# Mutating a minibinder against ribonuclease VapC

The surface this minibinder covers on bacterial ribonuclease VapC is mostly helical, with short loops alongside. It offers small nonpolar side chains, exposed backbone groups and several arginines.

The target sequence is: MIYLESSALVKLVVAEPESSALRAYLAGQTGRVSSQLTRVEVLRAVRRANRPETTLRRAERTLERIALIPLDEPTLARAAALDPPALRSLDAIHLATALSIDRLHAVVTYDRRLADAAADAGLTVASPA

The starting binder is: QVPIEMVIEFFLDAIEWYMDQGFSREEAGRRAADELDAVIDRFLAEGKITPEDYEELQRRKEEILKEYQ

Modelled complex:
């Protein structure tokens, strides 16, 4: 199982310098998972980048291939309590969601604050480049 | 062991990704083939595919690329 945080998912939709390395890292990996938050975060990121409709359709297809974990009360309660207190709310929800997954291979993110918090919580973090 | 079908799926998705970025069918195929070559070379070196699977993947790559010329 690989947890793909929104910054990683955007690179699977929009051409960025890390996109090829990320695809190569994910090649041969099974069980892609994220939070339902990514439906909001990824689609809004594509819209902010003023990308063509084909990019929005690719975003939808990409999200359909990923197991999106719903926001439930235990996850929200855990996110509220996570250290450090300065961790942004959306990052805390991603971290709490990742921590809820048994035998997670890695969290893939390019957000340094989330990466540091995930590593401090004992998760393996990858930022292929 | 990585199944051949997973590697083919990666290749087809890479082609689609490049076309979605605006590359022609031919250029998308070429760029995706370069990515595939790098991936299967690595998988062979890591023992994740057999030499027989490697040769089959090379054949399947060329077969698929004919559709993108």
């Amino acid at each position: 199982m690989i947890y793909l945080e929104s910054s990683a998912l955007v690179k699977l939709v929009v051409a960025e310098p890390e996109s090829s390395a990320l695809r190569a890292y994910l090649a041969g990996q099974t069980g892609r998972v994220s939070s339902q938050l990514t439906r909001v975060e990824v689609l809004r990121a594509v819209r902010r980048a003023n990308r063509p409709e084909t990019t929005l359709r690719r975003a939808e297809r990409t999200l359909e291939r990923i197991a999106l974990i719903p926001l439930d009360e235990p996850t929200l309660a855990r996110a509220a309590a996570l250290d450090p207190p300065a961790l942004r709310s959306l990052d805390a929800i991603h971290l709490a969601t990742a921590l809820s997954i048994d035998r997670l291979h890695a969290v893939v993110t390019y957000d340094r604050r989330l990466a540091d918090a995930a590593a401090d919580a004992g998760l393996t973090v990858a930022s292929p480049a | 062991q990585v199944p051949i079908e997973m590697v083919i799926e990666f290749f087809l998705d890479a082609i689609e990704w490049y076309m979605d970025q605006g590359f022609s069918r031919e250029e998308a195929g070429r760029r995706a083939a370069d990515e595939l070559d790098a991936v299967i070379d690595r998988f062979l070196a890591e023992g994740k595919i057999t030499p027989e699977d490697y040769e089959e993947l090379q054949r399947r790559k060329e077969e698929i690329l004919k559709e993108y010329q």

The binder's first helix supplies most of the interface, reaching from target Gly28, Gln29 and Thr30 to target Val13 and Ala15, with acidic side chains facing target Arg58, Arg61 and Arg65. Its second helix lies against target Ser20, Arg23, Ala24 and Ala27.

All structures and binding outcomes here come from computation rather than measurement. Each mutant is made from, and compared with, the working design, meaning the best one so far.

## E16P

Here E16P sharply lowers predicted binding. Binder Glu16 sits in the first helix and forms salt bridges with target Arg61 and Arg65, whereas the mutant cannot be placed reliably on the target. Proline has no charge and no backbone NH for helical hydrogen bonding, so it may damage both the pairing and the helix. Glu16 stays.

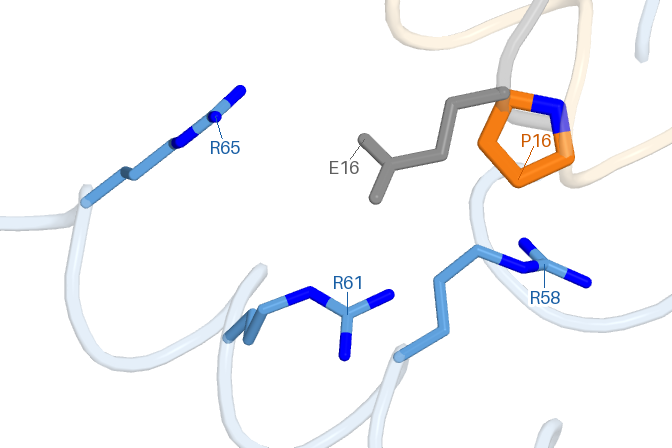
E16P beside target Arg58, Arg61 and Arg65, with the old side chain gray, the new one orange and target residues blue. Only one of the repeated predictions is pictured each time, with dashes for its possible hydrogen bonds; the discussion ignores those that don't recur across predictions.

## D13H

What happens to predicted binding with D13H is that it falls steeply. Binder Asp13, about a turn earlier in the same helix, pairs with target Arg58 and Arg65. With histidine, no dependable bound arrangement emerges. A bulkier, mostly neutral ring is probably a poor substitute for a carboxylate between two positive charges.

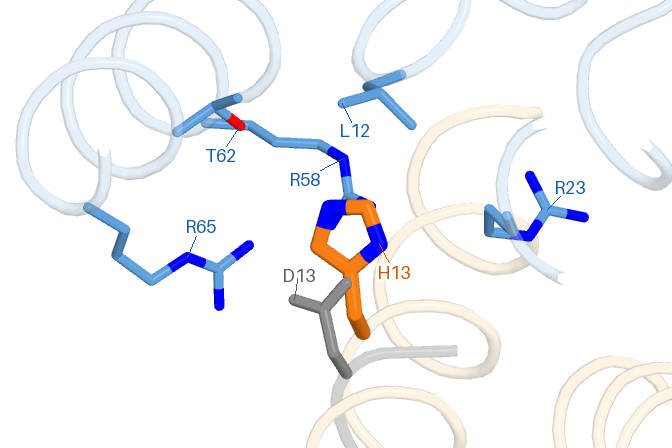
D13H with target Leu12, Arg23, Arg58, Thr62 and Arg65.

## D13P

With D13P in place, the target is predicted to be engaged far worse than by the working design. The carboxylate that meets target Arg58 and Arg65 is again missing, and the binder's placement is again uncertain. Proline may also distort the helix, but lost charge is the explanation both replacements share. The binder keeps Asp13.

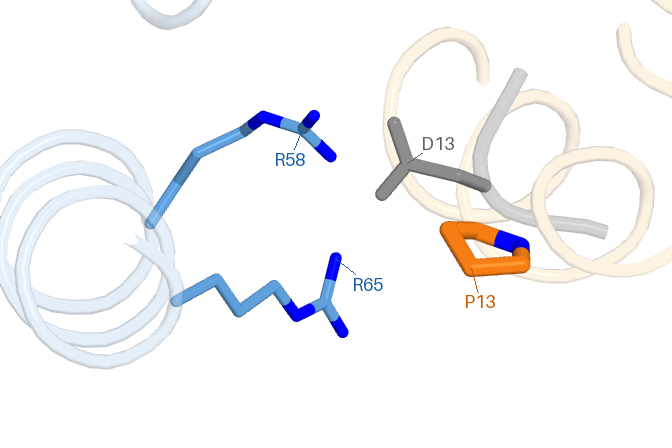
D13P laid onto the earlier design's pose, near target Arg58 and Arg65.

## Q21N

For the Q21N mutant, we'd expect binding to be stronger than the working design's. Binder Gln21, in the first helix, hydrogen bonds to the backbone of target Val13 and Ala15 and rests against Ala15. Asparagine preserves all of this and adds contact with target Val14, while binder Trp17 gains packing against target Leu12, Val13 and Val14. An amide one methylene shorter may let the helix settle closer. Q21N joins the working design.

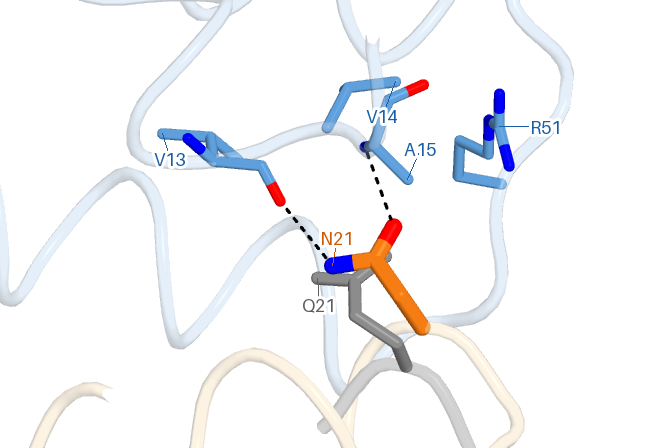
Q21N with target Val13, Val14, Ala15 and Arg51.

## N21E

Carrying N21E, the binder is expected to attach less firmly. The glutamate trades asparagine's contacts with target Val13, Val14 and Ala15 for salt bridges to target Arg51 and Arg58. Meanwhile, binder Asp13 loses its own bridge to that Arg58, and binder Trp17 loses some packing. The new charge seems to compete for an arginine already in use, so an added salt bridge need not be a net gain. Asn21 stays.

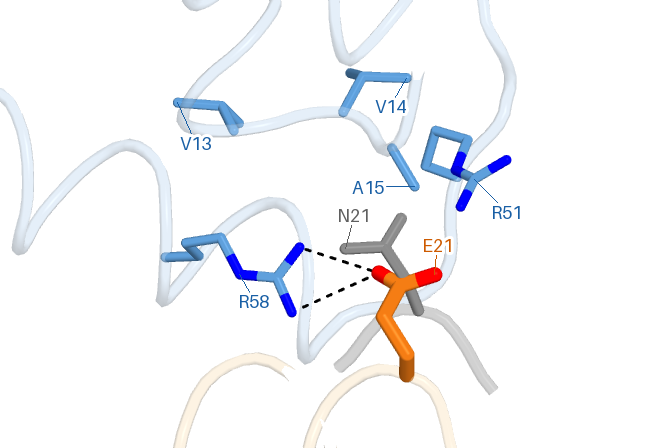
N21E with target Val13, Val14, Ala15, Arg51 and Arg58.

## W17V

Here W17V greatly lowers computed binding. Binder Trp17 projects from the first helix against target Leu12 through Ala15, Ser19, Arg23 and Arg58, and hydrogen bonds to the Leu12 backbone. The valine mutant yields no trustworthy complex, probably because such a small side chain cannot span this patch.

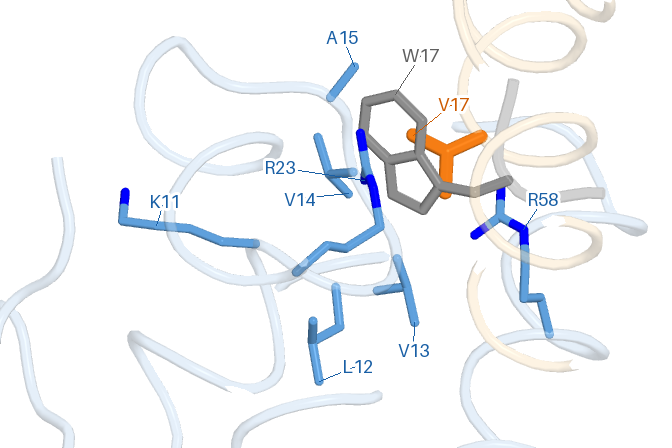
W17V among target Lys11 through Ala15, Arg23 and Arg58.

## W17I

With W17I, predicted binding goes down a long way. Isoleucine retains only target Val13, Ala15 and Arg58 of the tryptophan's partners. Contacts shift elsewhere too: binder Glu9 gains a salt bridge to target Arg32, while binder Asp13 loses one to target Arg58. Hydrophobicity alone appears insufficient, since a branched chain covers less of this site than a flat ring. Trp17 stays.

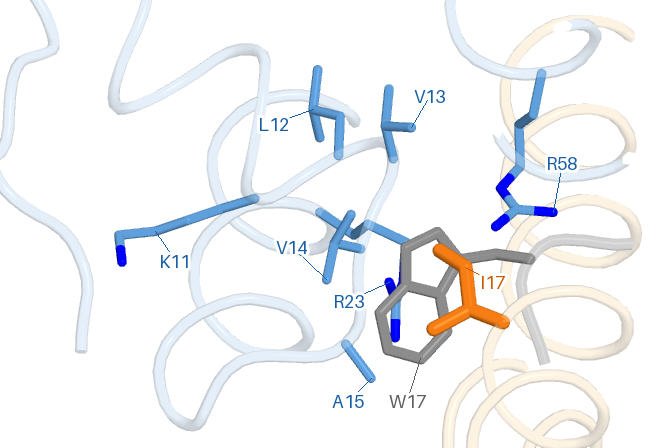
W17I among target Lys11 through Ala15, Arg23 and Arg58.

## R42E

With R42E in place, the modelled binder engages the target less well than the working design does. Binder Arg42, in the second helix, hydrogen bonds to the backbone of target Ala24. Glutamate finds no lasting partner, and packing is lost between binder Val2 and target Gly28 and between binder Val39 and target Ala27. Reversing the charge may unsettle this edge of the interface, and the mutation is dropped.

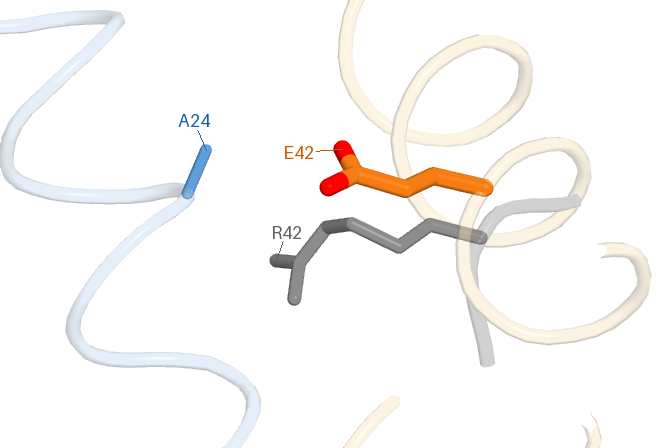
R42E beside target Ala24.

## W17E and E35S

For the mutant combining W17E and E35S, we'd expect far weaker binding than the working design's. It removes both the broad ring of binder Trp17 and the charge of binder Glu35, which reaches from the second helix to touch target Ser20 and pair with target Arg23. No reliable binding geometry results. Either change could hurt, and this mutant cannot separate them. Neither is kept.

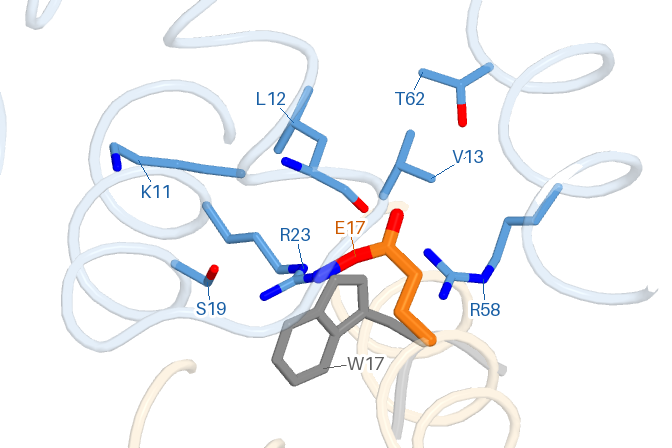
The W17E mutation of the pair, with target residues including Leu12, Ser19, Arg23 and Arg58.

## M6Q and A14T

Carrying M6Q and A14T, the binder is predicted to attach more firmly. Both lie in the first helix. Binder Met6 leans on target Gly28 and Thr30, whereas glutamine hydrogen bonds to the backbone of target Ala27 and Gln29. Binder Ala14 only grazes target Arg23, whereas threonine packs against it and forms a hydrogen bond.

A few contacts disappear, including the bond from binder Tyr18 to target Arg23. The new polar contacts plausibly outweigh these losses, though neither mutation can take the credit alone. Both enter the working design.

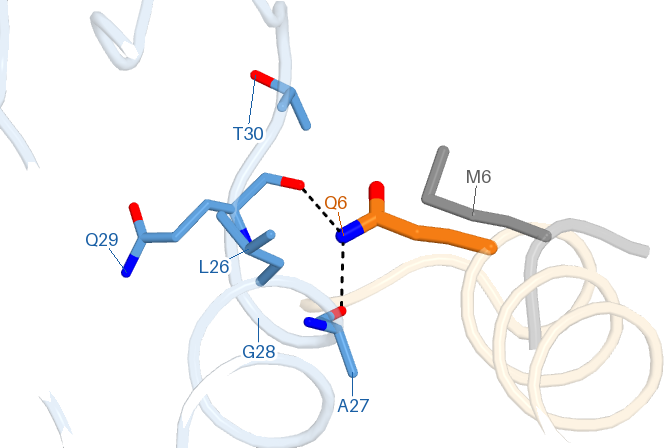
The M6Q mutation of the pair, with target Leu26 through Thr30.

## D20W

Here D20W lowers predicted binding by a wide margin. Binder Asp20, in the first helix, forms salt bridges with target Arg58 and Arg61. Tryptophan still lies against Arg58 and makes a backbone hydrogen bond to it, but both bridges vanish. Binder Asp13 also loses its bridge to target Arg58, and binder Thr14 its hold on target Arg23. Bulk apparently cannot replace charge here, so Asp20 stays.

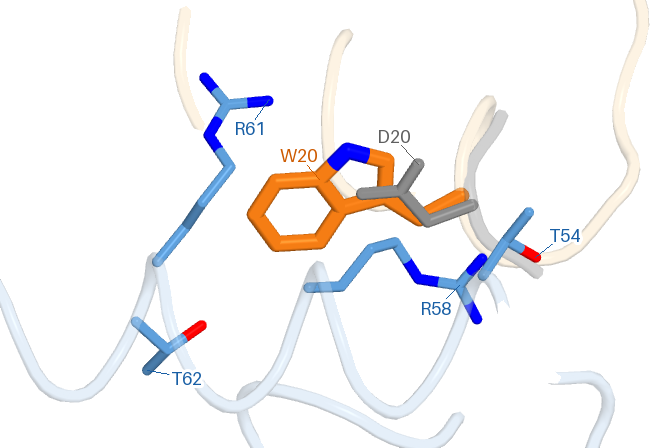
D20W with target Thr54, Arg58, Arg61 and Thr62.

## F10Y

What happens to computed binding with F10Y is that it goes up. Binder Phe10, in the first helix, lies against target Arg23 and Ala27. Tyrosine keeps both contacts and also reaches target Ala24. No new hydrogen bond appears, so the benefit may come from slightly fuller coverage of the target helix. F10Y is carried forward.

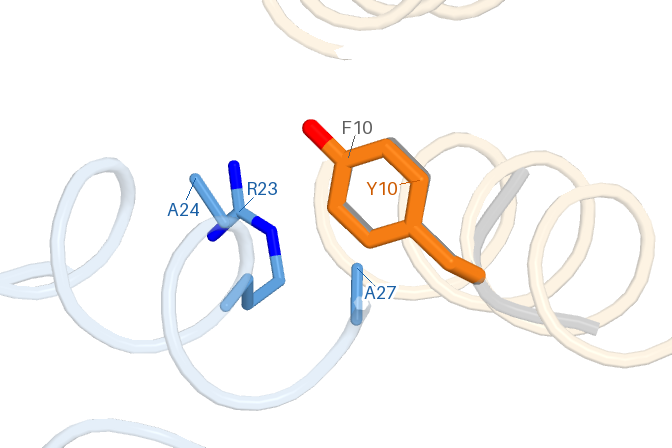
F10Y against target Arg23, Ala24 and Ala27.

## N21L

With N21L in place, the target is predicted to be engaged about as well as by the working design. Leucine gives up the hydrogen bonds to the backbone of target Val13 and Ala15 but still touches Ala15, and binder Trp17 picks up packing against target Leu12 and Val13. Nonpolar contact may compensate for the missing bonds. With no clear gain, Asn21 stays.

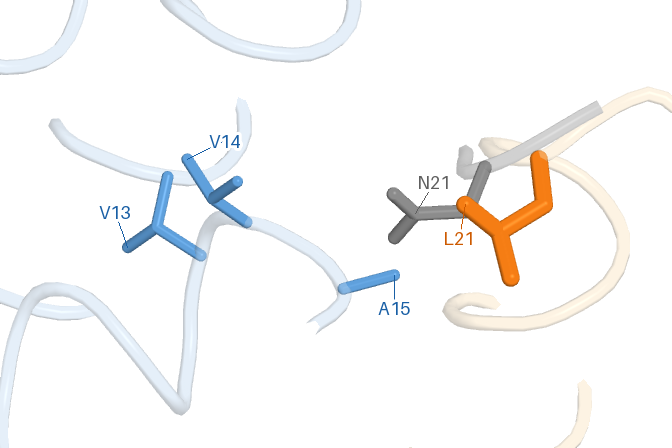
N21L beside target Val13, Val14 and Ala15.

## Y10N

For the Y10N mutant, we'd expect much weaker binding than the working design's. Where binder Tyr10 covers target Arg23, Ala24 and Ala27, asparagine merely brushes Ala27. Hydrogen bonds from binder Gln6 to target Ala27 and from binder Thr14 to target Arg23 also go. Binder Tyr18, Val39 and Arg42 regain contacts, but these seem unable to make up for the ring. Tyr10 stays.

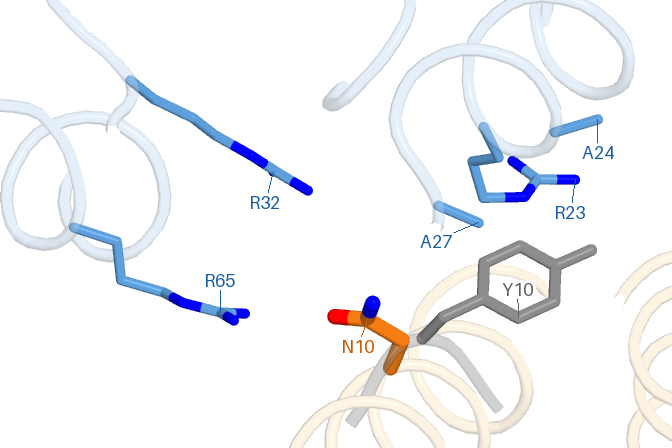
Y10N with target Arg23, Ala24, Ala27, Arg32 and Arg65.

## Q6N

Carrying Q6N, the binder is expected to hold the target less firmly. Binder Gln6 hydrogen bonds to the backbone of target Ala27 and Gln29, while asparagine only skims those residues and target Thr30. Binder Val2 gains contact with target Gly28, but the shorter amide probably lacks the reach this loop requires. The same shortening that helps at binder position 21 is therefore rejected here.

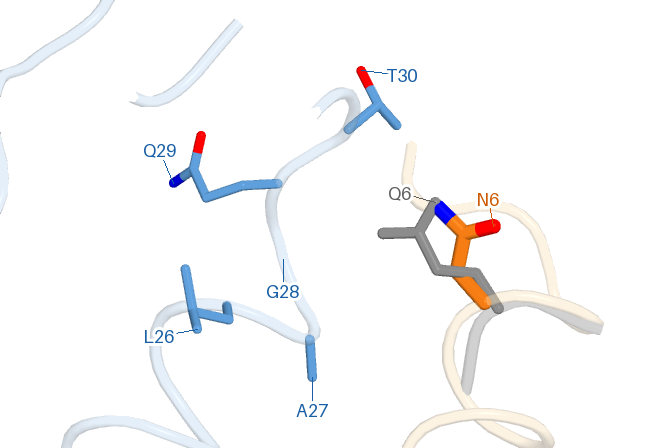
Q6N beside target Leu26 through Thr30.

## W17E

Here W17E, this time alone, drastically lowers predicted binding. In the current working design, binder Trp17 rests against target Ala15, Ser19, Arg23 and Arg58. With glutamate, the binder has no convincing position on the target. Despite the nearby arginines, this site seems to need broad packing more than negative charge. Trp17 stays.

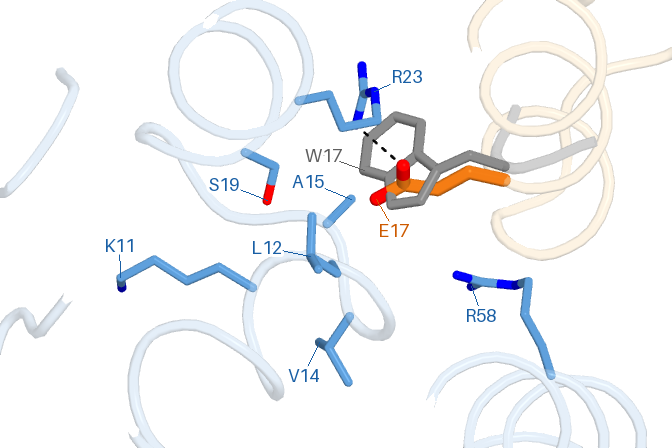
W17E with target residues including Ala15, Ser19, Arg23 and Arg58.

## R42I

With R42I, modelled binding goes down. Binder Arg42 makes only glancing contact with target Ala24 at this stage, and isoleucine makes no persistent contact at all. So small a difference does not explain the decline. Arg42 stays.

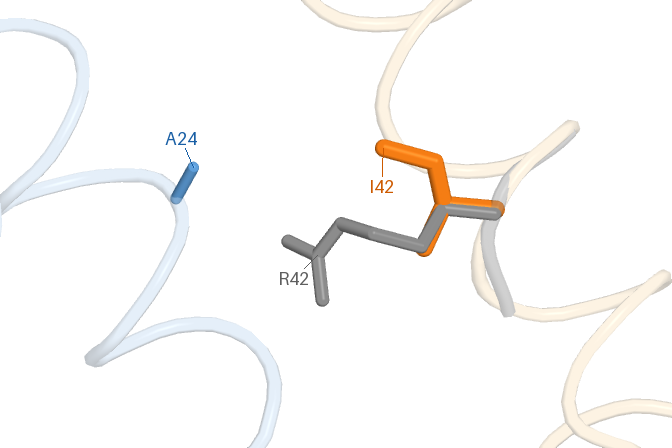
R42I beside target Ala24.

## W17F

With W17F in place, the target is predicted to be engaged better than by the working design. Phenylalanine keeps the tryptophan's contacts with target Ala15, Ser19, Arg23 and Arg58 and adds target Leu12, Val13 and Val14. Nearby, binder Tyr18 recovers its hydrogen bond to target Arg23, binder Asp20 meets target Thr54, and binder Asn21 meets target Val14.

A smaller ring may seat more snugly while preserving the flat aromatic face that valine, isoleucine and glutamate lack. W17F joins the working design.

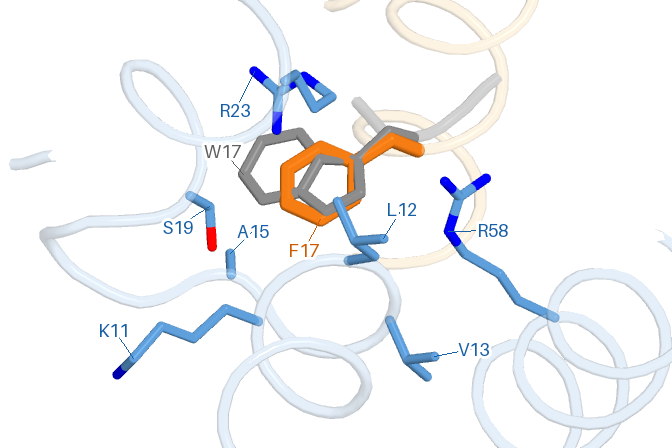
W17F with target residues including Leu12, Val13, Ala15, Ser19, Arg23 and Arg58.

## R42F

For the R42F mutant, we'd expect binding roughly on par with the working design's. The hydrogen bond from binder Arg42 to the backbone of target Ala24 is lost, and phenylalanine makes no stable contact in return. That bond thus appears dispensable, and the contacts at this position do not explain why phenylalanine is tolerated when glutamate and isoleucine are not. Arg42 is retained.

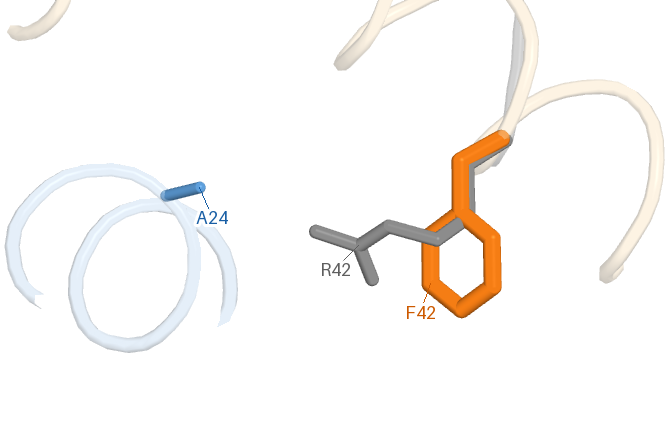
R42F beside target Ala24.

## The resulting design

The best design overall is: QVPIEQVIEYFLDTIEFYMDNGFSREEAGRRAADELDAVIDRFLAEGKITPEDYEELQRRKEEILKEYQ

It carries M6Q, F10Y, A14T, W17F and Q21N, all in the first helix. Its predicted binding is far better than the starting design's, and its interface is modelled with confidence.

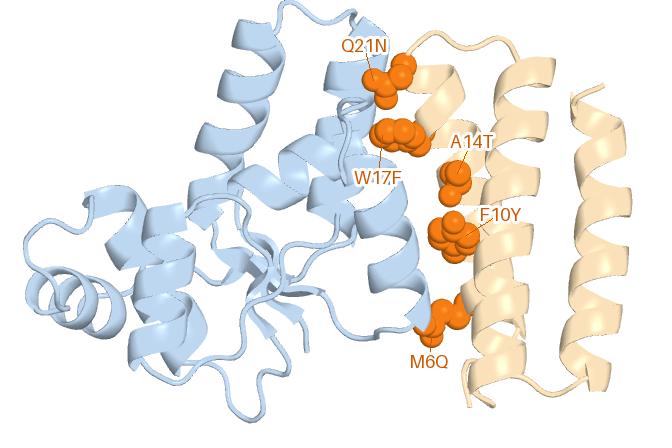
The whole final complex, with the target pale blue, the binder pale orange and the side chains that differ from the start as orange spheres.

## What this target wants from a binder

The predictions favor two aromatic anchors on the binder's first helix. Position 17 fills the patch between target Leu12 through Ala15, Arg23 and Arg58, where phenylalanine does better than tryptophan. Position 10 covers target Arg23 and Ala27, where tyrosine does better than phenylalanine. Beside them, the predictions favor acids at binder positions 13, 16 and 20, facing target Arg58, Arg61 and Arg65.

At the ends of the interface, side-chain length appears to matter. Glutamine at binder position 6 reaches the target backbone, and is favored together with threonine at position 14, which bonds to target Arg23. Asparagine suits binder position 21, although leucine does about as well. On the second helix, position 42 accepts arginine or phenylalanine.

The changes to avoid in the binder, according to these predictions, are nonaromatic side chains at positions 10 and 17, loss of any of the three acids, proline in their place within the helix, a shorter amide at position 6, glutamate at position 21, and glutamate or isoleucine at position 42.